Interviewer: The target is Mini-ribonuclease 3: MFEAMEKAFQIGEVNVALYSPLTLAYIGDCVYELIIRTNLVTRGNAPVNKLNKKASNLAKASTQARIIESIMDMLSEDEEAAYKRGRNAHSCTKAKNASTSDYRKATGFEALIGYLYLQKKFDRIMELVKKGFQEEHIS

The starting antibody Fv is: VH: QVQLVQSGAEVKKPGASVKVSCKAFGYTFDSYRIHWVRQAPGQGLEWVGWINPKSGQTKYAQKFQGRVTMTRDTSISTAYMELSRLRSDDTAVYYCARQDFGDVDDPLDVWGQGTMVTVSS VL: DIQMTQSPSSVSASVGDRVTIACRASQDIQKLFNWYQQRPGKAPQLLIYAAKNLQSGVPSRFSGSGSGTDFTLTINSLQPEDFATYYCQQVLSSPYTFGGGTKLEIK

The predicted pose of the binder on its target:
């Protein structure tokens, strides 16, 4: 799909080093959502309200926070940096509560996905998300 | 009281191996990475690597890749660093330090007392 | 690897003086940056984390500032126990490199 978009919209080379962590999280949120919805829809036709509830549960900040915590140690140096820059993009101060902490970790996780997506590292994204789903017992 | 207690000083010949231990007290051992940092006499601090005690996952500085092995025994809350094929420039004090996986920047908040390793021919 | 450059390498000062130590990162590390103090013959100790936050038990005469690439440690009204070597460290990505150190000596 990325390559088809490049051809259709004449997208030039992307230098991810020039992108803010929040911009990376912006696109990464979409990519992660696409992975979730593809997994849900391909398992069979179901009412959209039921699909939305399942997708919301998989995409919520607390789920994403647990996923990134479970895969943190397998990140390469540049992946670790991308995650941490996204996690701290709003603030580098200590989070007040668990929901604020989860939100920051989720933003970091999405920034990591966006970072990989704009580099066309699609197999790496699937490796990381699949591992995170396994650790969360998401089938 | 939270502390890290390291094994005693070692004297080795070039080509030998050394294994330094780091025993944790007063906290949940599995909740913190253990880093290893060395300091040659009169020199600064040099990062060697870390181990995640829960998973056993490790990461090493490229300089030490292939010569260092970090392990742990969670039943006795102890981390280990083994350095093989020792050279005279491996003479240093070796520190262990713990790192929180929290949502704040990952500082090395508790350090062991250090283990002097002397490599002499 | 991210390089951390400290300056000065040493400084001489008297009890009661104000001292400023600088550290520069080779790339933007936000505030993913710590300061450590090492007294002679002792292990390093965490002094400041996230560029500006004092570790529990650290006296208020210590302060940290900076973001991005340029960081500063300031000690107001030096005490005898402050004569030590100070190290900065980046924690953006491994290897978690340290600065070369700044030795603070009695004048």
């Amino acid at each position: 799909m990325f390559e088809a978009m490049e051809k259709a919209f004449q997208i030039g080379e992307v230098n991810v080093a020039l992108y803010s962590p929040l911009t990376l999280a912006y696109i990464g949120d979409c990519v992660y959502e696409l992975i979730i919805r593809t997994n849900l829809v391909t398992r069979g036709n179901a009412p959209v309200n039921k699909l939305n509830k399942k997708a919301s549960n998989l995409a919520k900040a607390s789920t994403q926070a647990r996923i990134i915590e479970s895969i943190m140690d397998m990140l390469s140096e540049d992946e670790e940096a991308a995650y941490k820059r996204g996690r701290n993009a709003h603030s580098c101060t200590k989070a007040k509560n668990a929901s604020t902490s989860d939100y920051r970790k989720a933003t970091g996780f999405e920034a990591l996905i966006g970072y990989l997506y704009l580099q066309k590292k699609f197999d790496r994204i699937m490796e990381l998300v699949k591992k995170g789903f396994q650790e969360e017992h998401i089938s | 009281q939270v502390q890290l207690v390291q094994s005693g000083a070692e004297v080795k010949k070039p080509g030998a191996s050394v294994k330094v231990s780091c025993k944790a007290f007063g906290y949940t051992f599995d909740s913190y990475r253990i880093h290893w940092v060395r300091q040659a006499p009169g020199q600064g601090l040099e990062w060697v690597g870390w181990i995640n005690p829960k998973s056993g996952q490790t990461k090493y500085a490229q300089k030490f890749q292939g010569r260092v092995t970090m392990t742990r025994d969670t039943s006795i809350s102890t981390a280990y660093m083994e350095l093989s094929r020792l050279r005279s420039d491996d003479t240093a004090v070796y520190y262990c330090a713990r790192q929180d996986f929290g949502d704040v920047d990952d500082p090395l908040d508790v350090w062991g007392q250090g283990t002097m390793v002397t490599v002499s021919s | 690897d991210i390089q951390m450059t400290q300056s000065p390498s040493s400084v001489s000062a008297s009890v009661g003086d104000r001292v400023t130590i600088a550290c520069r990162a080779s790339q933007d590390i936000q505030k993913l940056f710590n300061w450590y103090q090492q007294r002679p013959g002792k292990a390093p100790q965490l002094l400041i984390y996230a560029a500006k936050n004092l570790q529990s038990g650290v006296p208020s005469r210590f302060s940290g500032s900076g973001s991005g690439t340029d960081f500063t440690l300031t000690i107001n009204s030096l005490q005898p126990e402050d004569f030590a070597t100070y190290y900065c460290q980046q924690v953006l990505s491994s290897p978690y490199t340290f600065g070369g150190g700044t030795k603070l000596e009695i004048k």

Where do they meet?

Designer: Mainly along target helices, where acidic D73, E77 and E80 precede basic K84 and R85. Numbering runs sequentially along each chain. Every structure and outcome here is predicted, with nothing measured.

Interviewer: Light-chain L92 rests against target A81 and R85. What does L92E do?

Designer: Predicted binding is greatly reduced, and no reliable pose emerges. A carboxylate probably suits this nonpolar contact poorly, despite the nearby arginine.

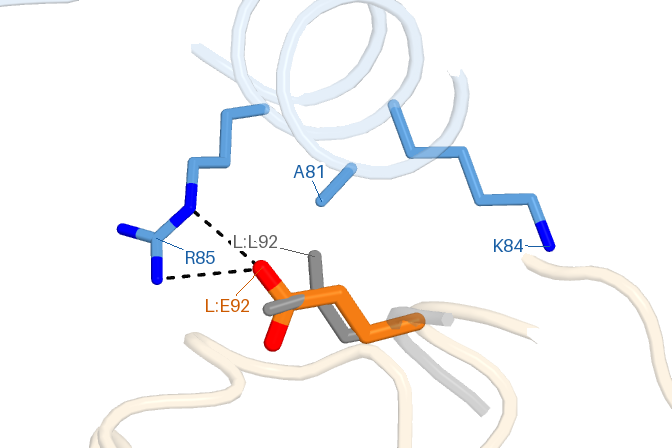
Light-chain L92E with target A81, K84 and R85; close-ups show old side chains gray, new ones orange and target residues blue. Each close-up shows one of several predicted models, with close polar atoms joined by dashes; a bond that most other predictions lack is treated as absent in the text.

Interviewer: Heavy-chain W50 and Q57 both lie against target D73. What about W50H with Q57E?

Designer: Predicted binding is essentially unchanged. Histidine only grazes D73, and glutamate puts a like charge beside it. A new salt bridge from heavy-chain K59 to target E80 may compensate. Only improvements are carried forward, so neither stays.

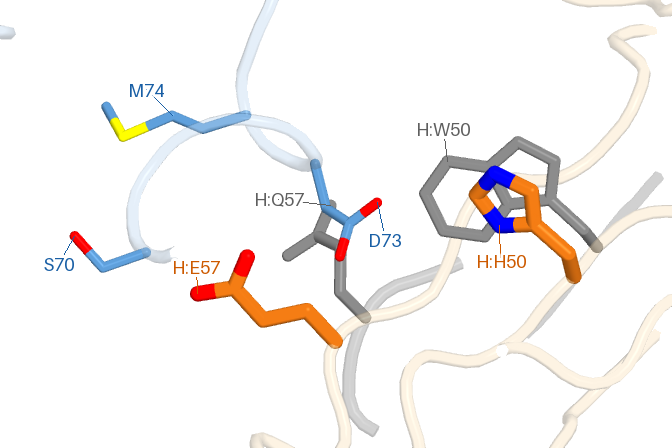
Heavy-chain W50H and Q57E with target S70, D73 and M74.

Interviewer: Light-chain S94 hydrogen-bonds to target E80 through its backbone. And S94K?

Designer: That leaves predicted binding about the same. Lysine keeps the bond and adds a salt bridge to E80, perhaps offset by heavy-chain K59 losing its bond to target L75.

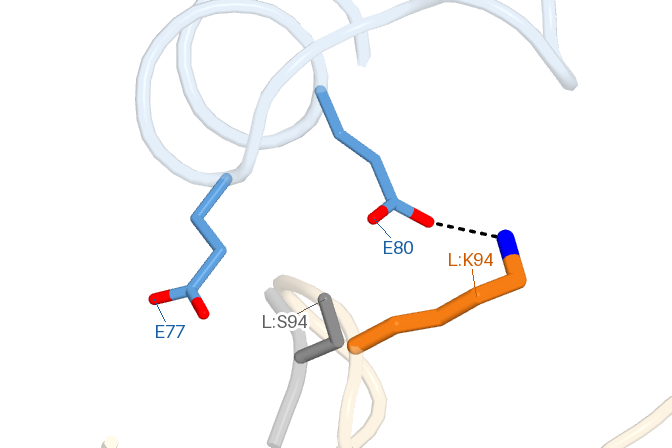
Light-chain S94K with target E77 and E80.

Interviewer: Light-chain L32 leans on target K84. How does L32R fare?

Designer: It reduces predicted binding. Arginine bonds to the K84 backbone and touches target N88, so the contacts offer no clear explanation. Placing positive charge near basic residues may be costly.

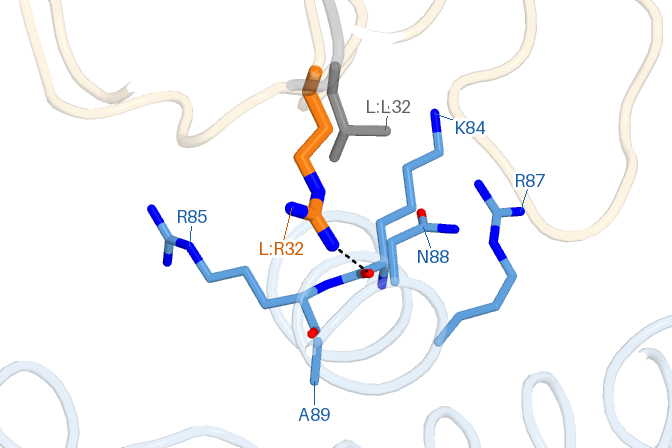
Light-chain L32R with target K84, R85, R87 and N88.

Interviewer: Light-chain V91 makes a backbone bond to target K84, and light-chain S93 touches target E77. What happens with V91K plus S93D?

Designer: Predicted binding falls sharply, with no dependable pose. Each replacement could bring like charges together, but this trial cannot separate their effects.

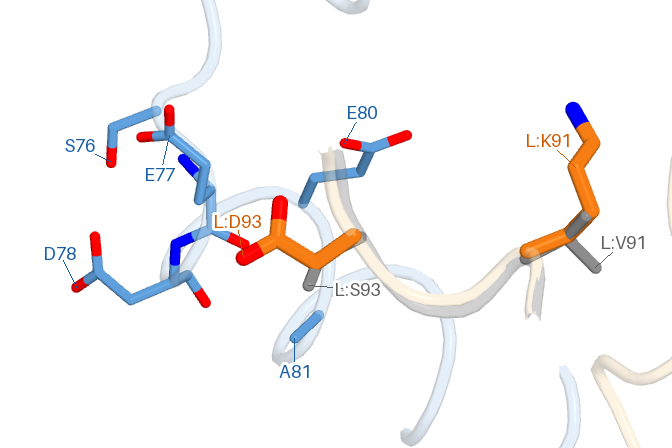
Light-chain V91K and S93D laid onto the earlier pose, with target E77, E80 and A81.

Interviewer: Light-chain D28 bonds to target R85 through its backbone. What follows from D28N?

Designer: There is no appreciable change in predicted binding. The bond persists, presumably because it needs no side-chain charge.

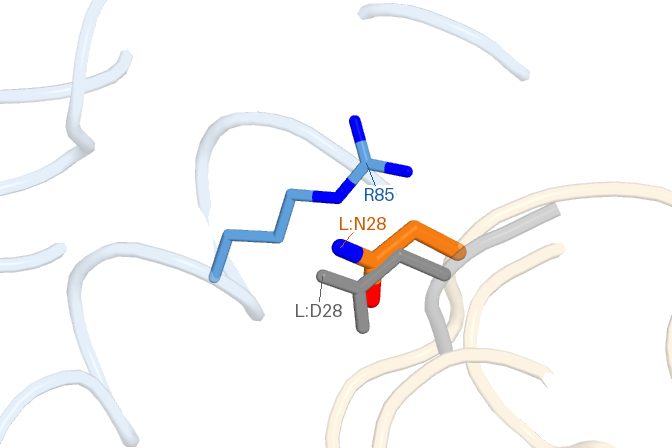
Light-chain D28N with target R85.

Interviewer: Back at light-chain S93, against target E77, what about S93I?

Designer: Predicted binding stays roughly level. Isoleucine merely brushes target E77 and A81. Gains and losses elsewhere may cancel: heavy-chain R33 gains a salt bridge to target E80, for example, while light-chain S94 loses its bond there.

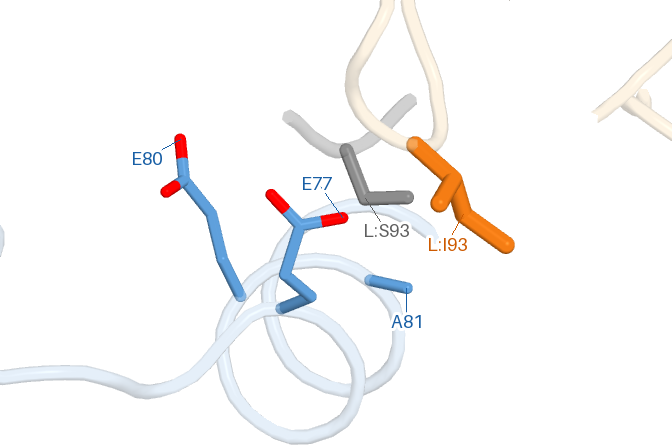
Light-chain S93I with target E77, E80 and A81.

Interviewer: Heavy-chain Q57 sits against target D73. What does Q57R do?

Designer: Predicted binding is improved, making this the best design so far. Arginine hydrogen-bonds to the D73 backbone and contacts both D73 and target M74. Its reach and positive charge plausibly suit this acidic spot, although it shows no salt bridge.

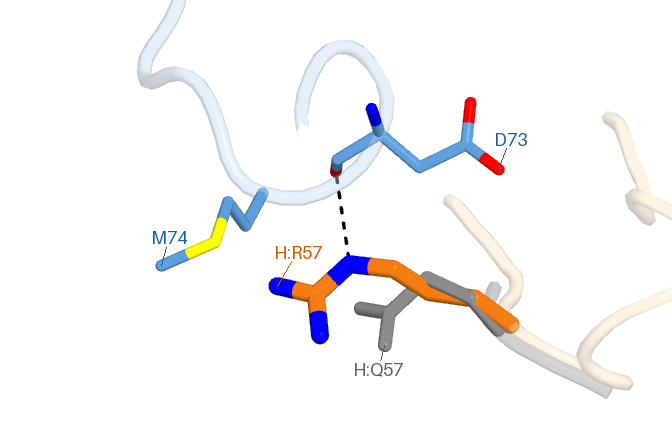
Heavy-chain Q57R with target D73 and M74.

Interviewer: In that design, light-chain Q30 touches target R85. And Q30M?

Designer: It improves predicted binding and is kept. Methionine lies against both R85 and target N88, suggesting that a flexible, nonpolar side chain fits their carbon portions well.

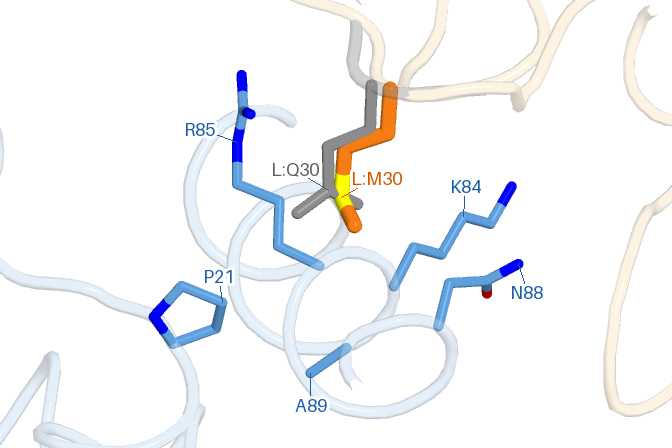
Light-chain Q30M with target P21, R85 and N88.

Interviewer: Light-chain S94 still has its backbone bond to target E80. What about S94H?

Designer: Predicted binding is reduced relative to the best design so far. Histidine contacts and bonds to target E77 instead, while heavy-chain D103 loses target A95, S101 and R104. Since lysine is tolerated here, the ring's shape may be shifting the interface.

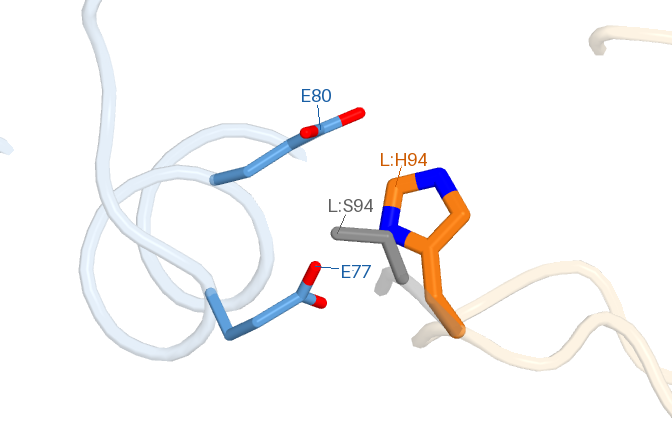
Light-chain S94H with target E77 and E80.

Interviewer: Heavy-chain R33 forms a salt bridge with target D73, and light-chain Y96 hydrogen-bonds to target E80 and K84. How do R33T and Y96N fare together?

Designer: Predicted binding is about unchanged, although neither new residue keeps a consistent contact. Compensation may come from heavy-chain S55 bonding to D73 and light-chain L32 reaching target N88.

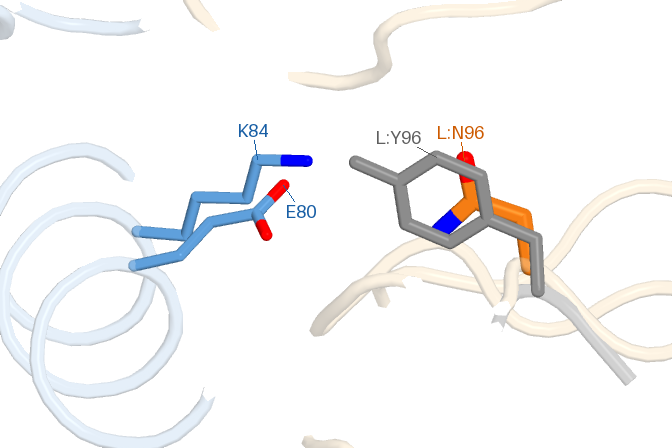
Light-chain Y96N with target E80 and K84.

Interviewer: Heavy-chain D106 makes salt bridges with target K84 and R87. What does D106Y do?

Designer: The replacement reduces predicted binding. Tyrosine finds no lasting contact, and losing the charge pairing is the likely cost.

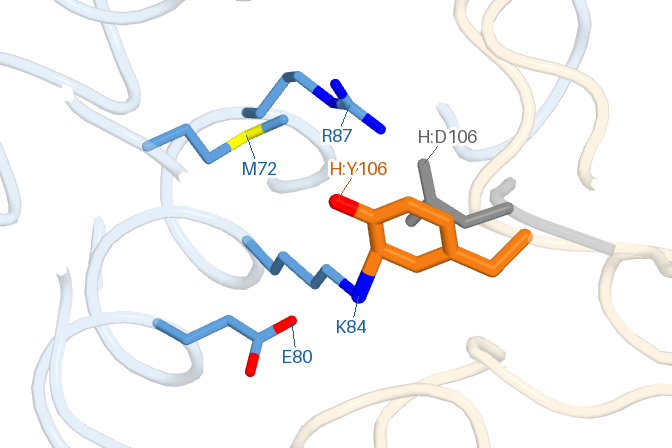
Heavy-chain D106Y with target M72, E80, K84 and R87.

Interviewer: Heavy-chain D103 contacts target A95 and S101 and pairs with target R104. Heavy-chain V104 bonds to target N88 and lies along target C92 through K94. What about D103S with V104I?

Designer: Predicted binding holds about steady. Serine skims target R87 and K105, while isoleucine rests on R87 and R104, with backbone bonds to R87 and N88. This looks like an even exchange of contacts.

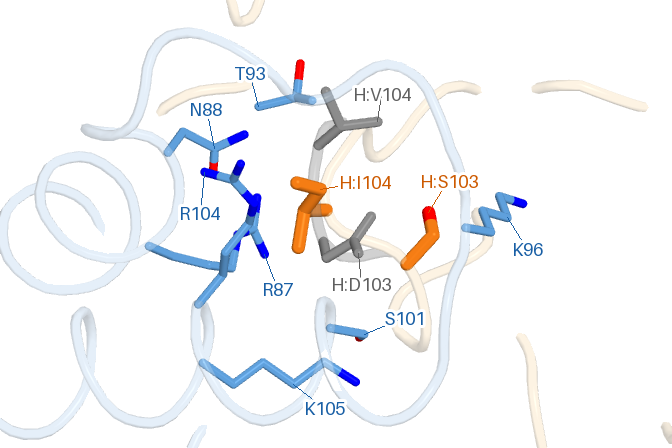
Heavy-chain D103S and V104I with target R87, N88, R104 and K105.

Interviewer: Heavy-chain D105 hardly reaches target R87, and light-chain V91 has its backbone bond to target K84. What happens with D105Q plus V91D?

Designer: Together they improve predicted binding, and both are carried forward. Glutamine bonds to the backbone of target C92 and touches target K94. Aspartate keeps the K84 bond and may complement that residue's charge. Either replacement, or both, could be responsible.

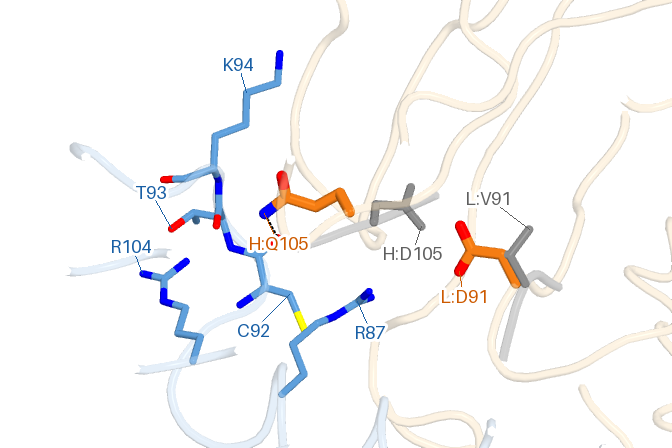
Heavy-chain D105Q and light-chain V91D with target R87, C92 and K94.

Interviewer: Heavy-chain D103 now only grazes target R87, K94, A95, S101 and K105. What does D103S do alone?

Designer: Predicted binding is improved, so serine stays. It makes only faint contact with R87 and K105, but heavy-chain G102 gains a backbone bond to K105. A smaller residue may let the loop settle. That bond also appears in the paired D103S trial, whose different outcome could reflect V104I or the earlier background.

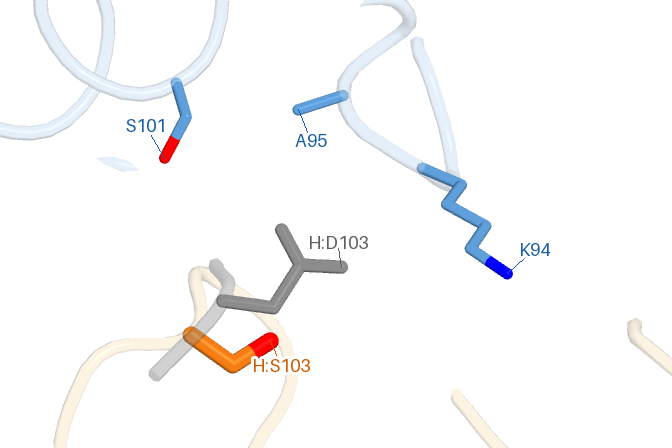
Heavy-chain D103S with target K94, A95 and S101.

Interviewer: And light-chain S94T, where serine's backbone bonds to target E80?

Designer: Predicted binding is effectively unchanged. Threonine preserves that bond, probably because it resembles serine, and light-chain Y96 gains a bond to target K84 without evident benefit.

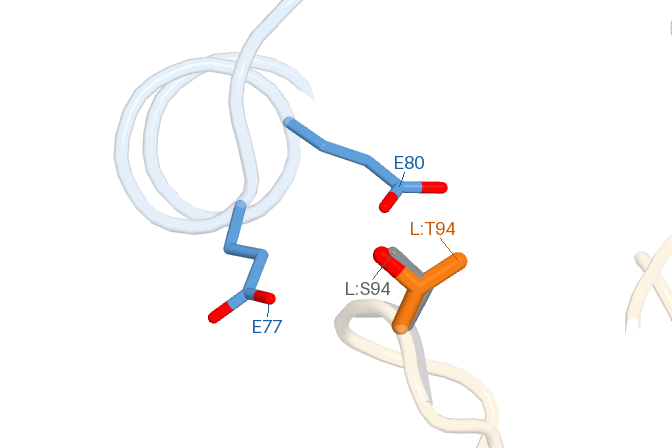
Light-chain S94T with target E77 and E80.

Interviewer: Which design is best overall?

Designer: The one carrying heavy-chain Q57R, D103S and D105Q with light-chain Q30M and V91D. Its predicted binding is greatly improved over the start, and its interface is modelled with confidence.

Its sequence is: VH: QVQLVQSGAEVKKPGASVKVSCKAFGYTFDSYRIHWVRQAPGQGLEWVGWINPKSGRTKYAQKFQGRVTMTRDTSISTAYMELSRLRSDDTAVYYCARQDFGSVQDPLDVWGQGTMVTVSS VL: DIQMTQSPSSVSASVGDRVTIACRASQDIMKLFNWYQQRPGKAPQLLIYAAKNLQSGVPSRFSGSGSGTDFTLTINSLQPEDFATYYCQQDLSSPYTFGGGTKLEIK

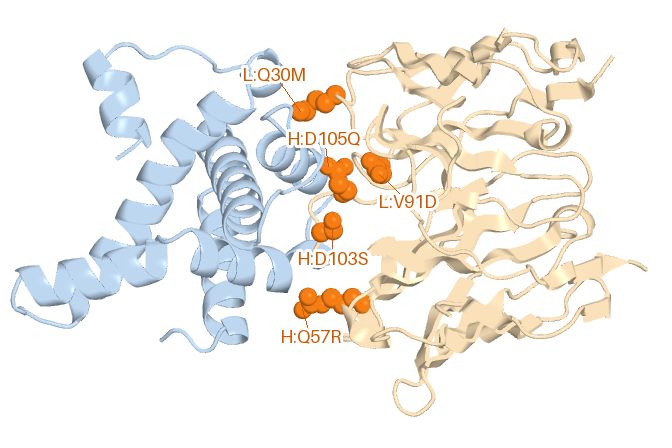
The whole final complex, with the target pale blue, the binder pale orange and side chains that differ from the start as orange spheres.

Interviewer: What does this target want from a binder?

Designer: Around target K84, R85 and N88, the predictions favor nonpolar side chains: light-chain M30, L32 and L92. They favor an acid at heavy-chain 106, paired with target K84 and R87, and arginine at heavy-chain 57, beside target D73. Small, neutral serine suits heavy-chain 103 in the final setting, while heavy-chain Q105 and light-chain D91 are supported only as a pair. Light-chain 28 and 94 bond through their backbones and tolerate some variation.

The predictions disfavor glutamate at light-chain 92, arginine at light-chain 32, histidine at light-chain 94, tyrosine at heavy-chain 106, and light-chain V91K combined with S93D.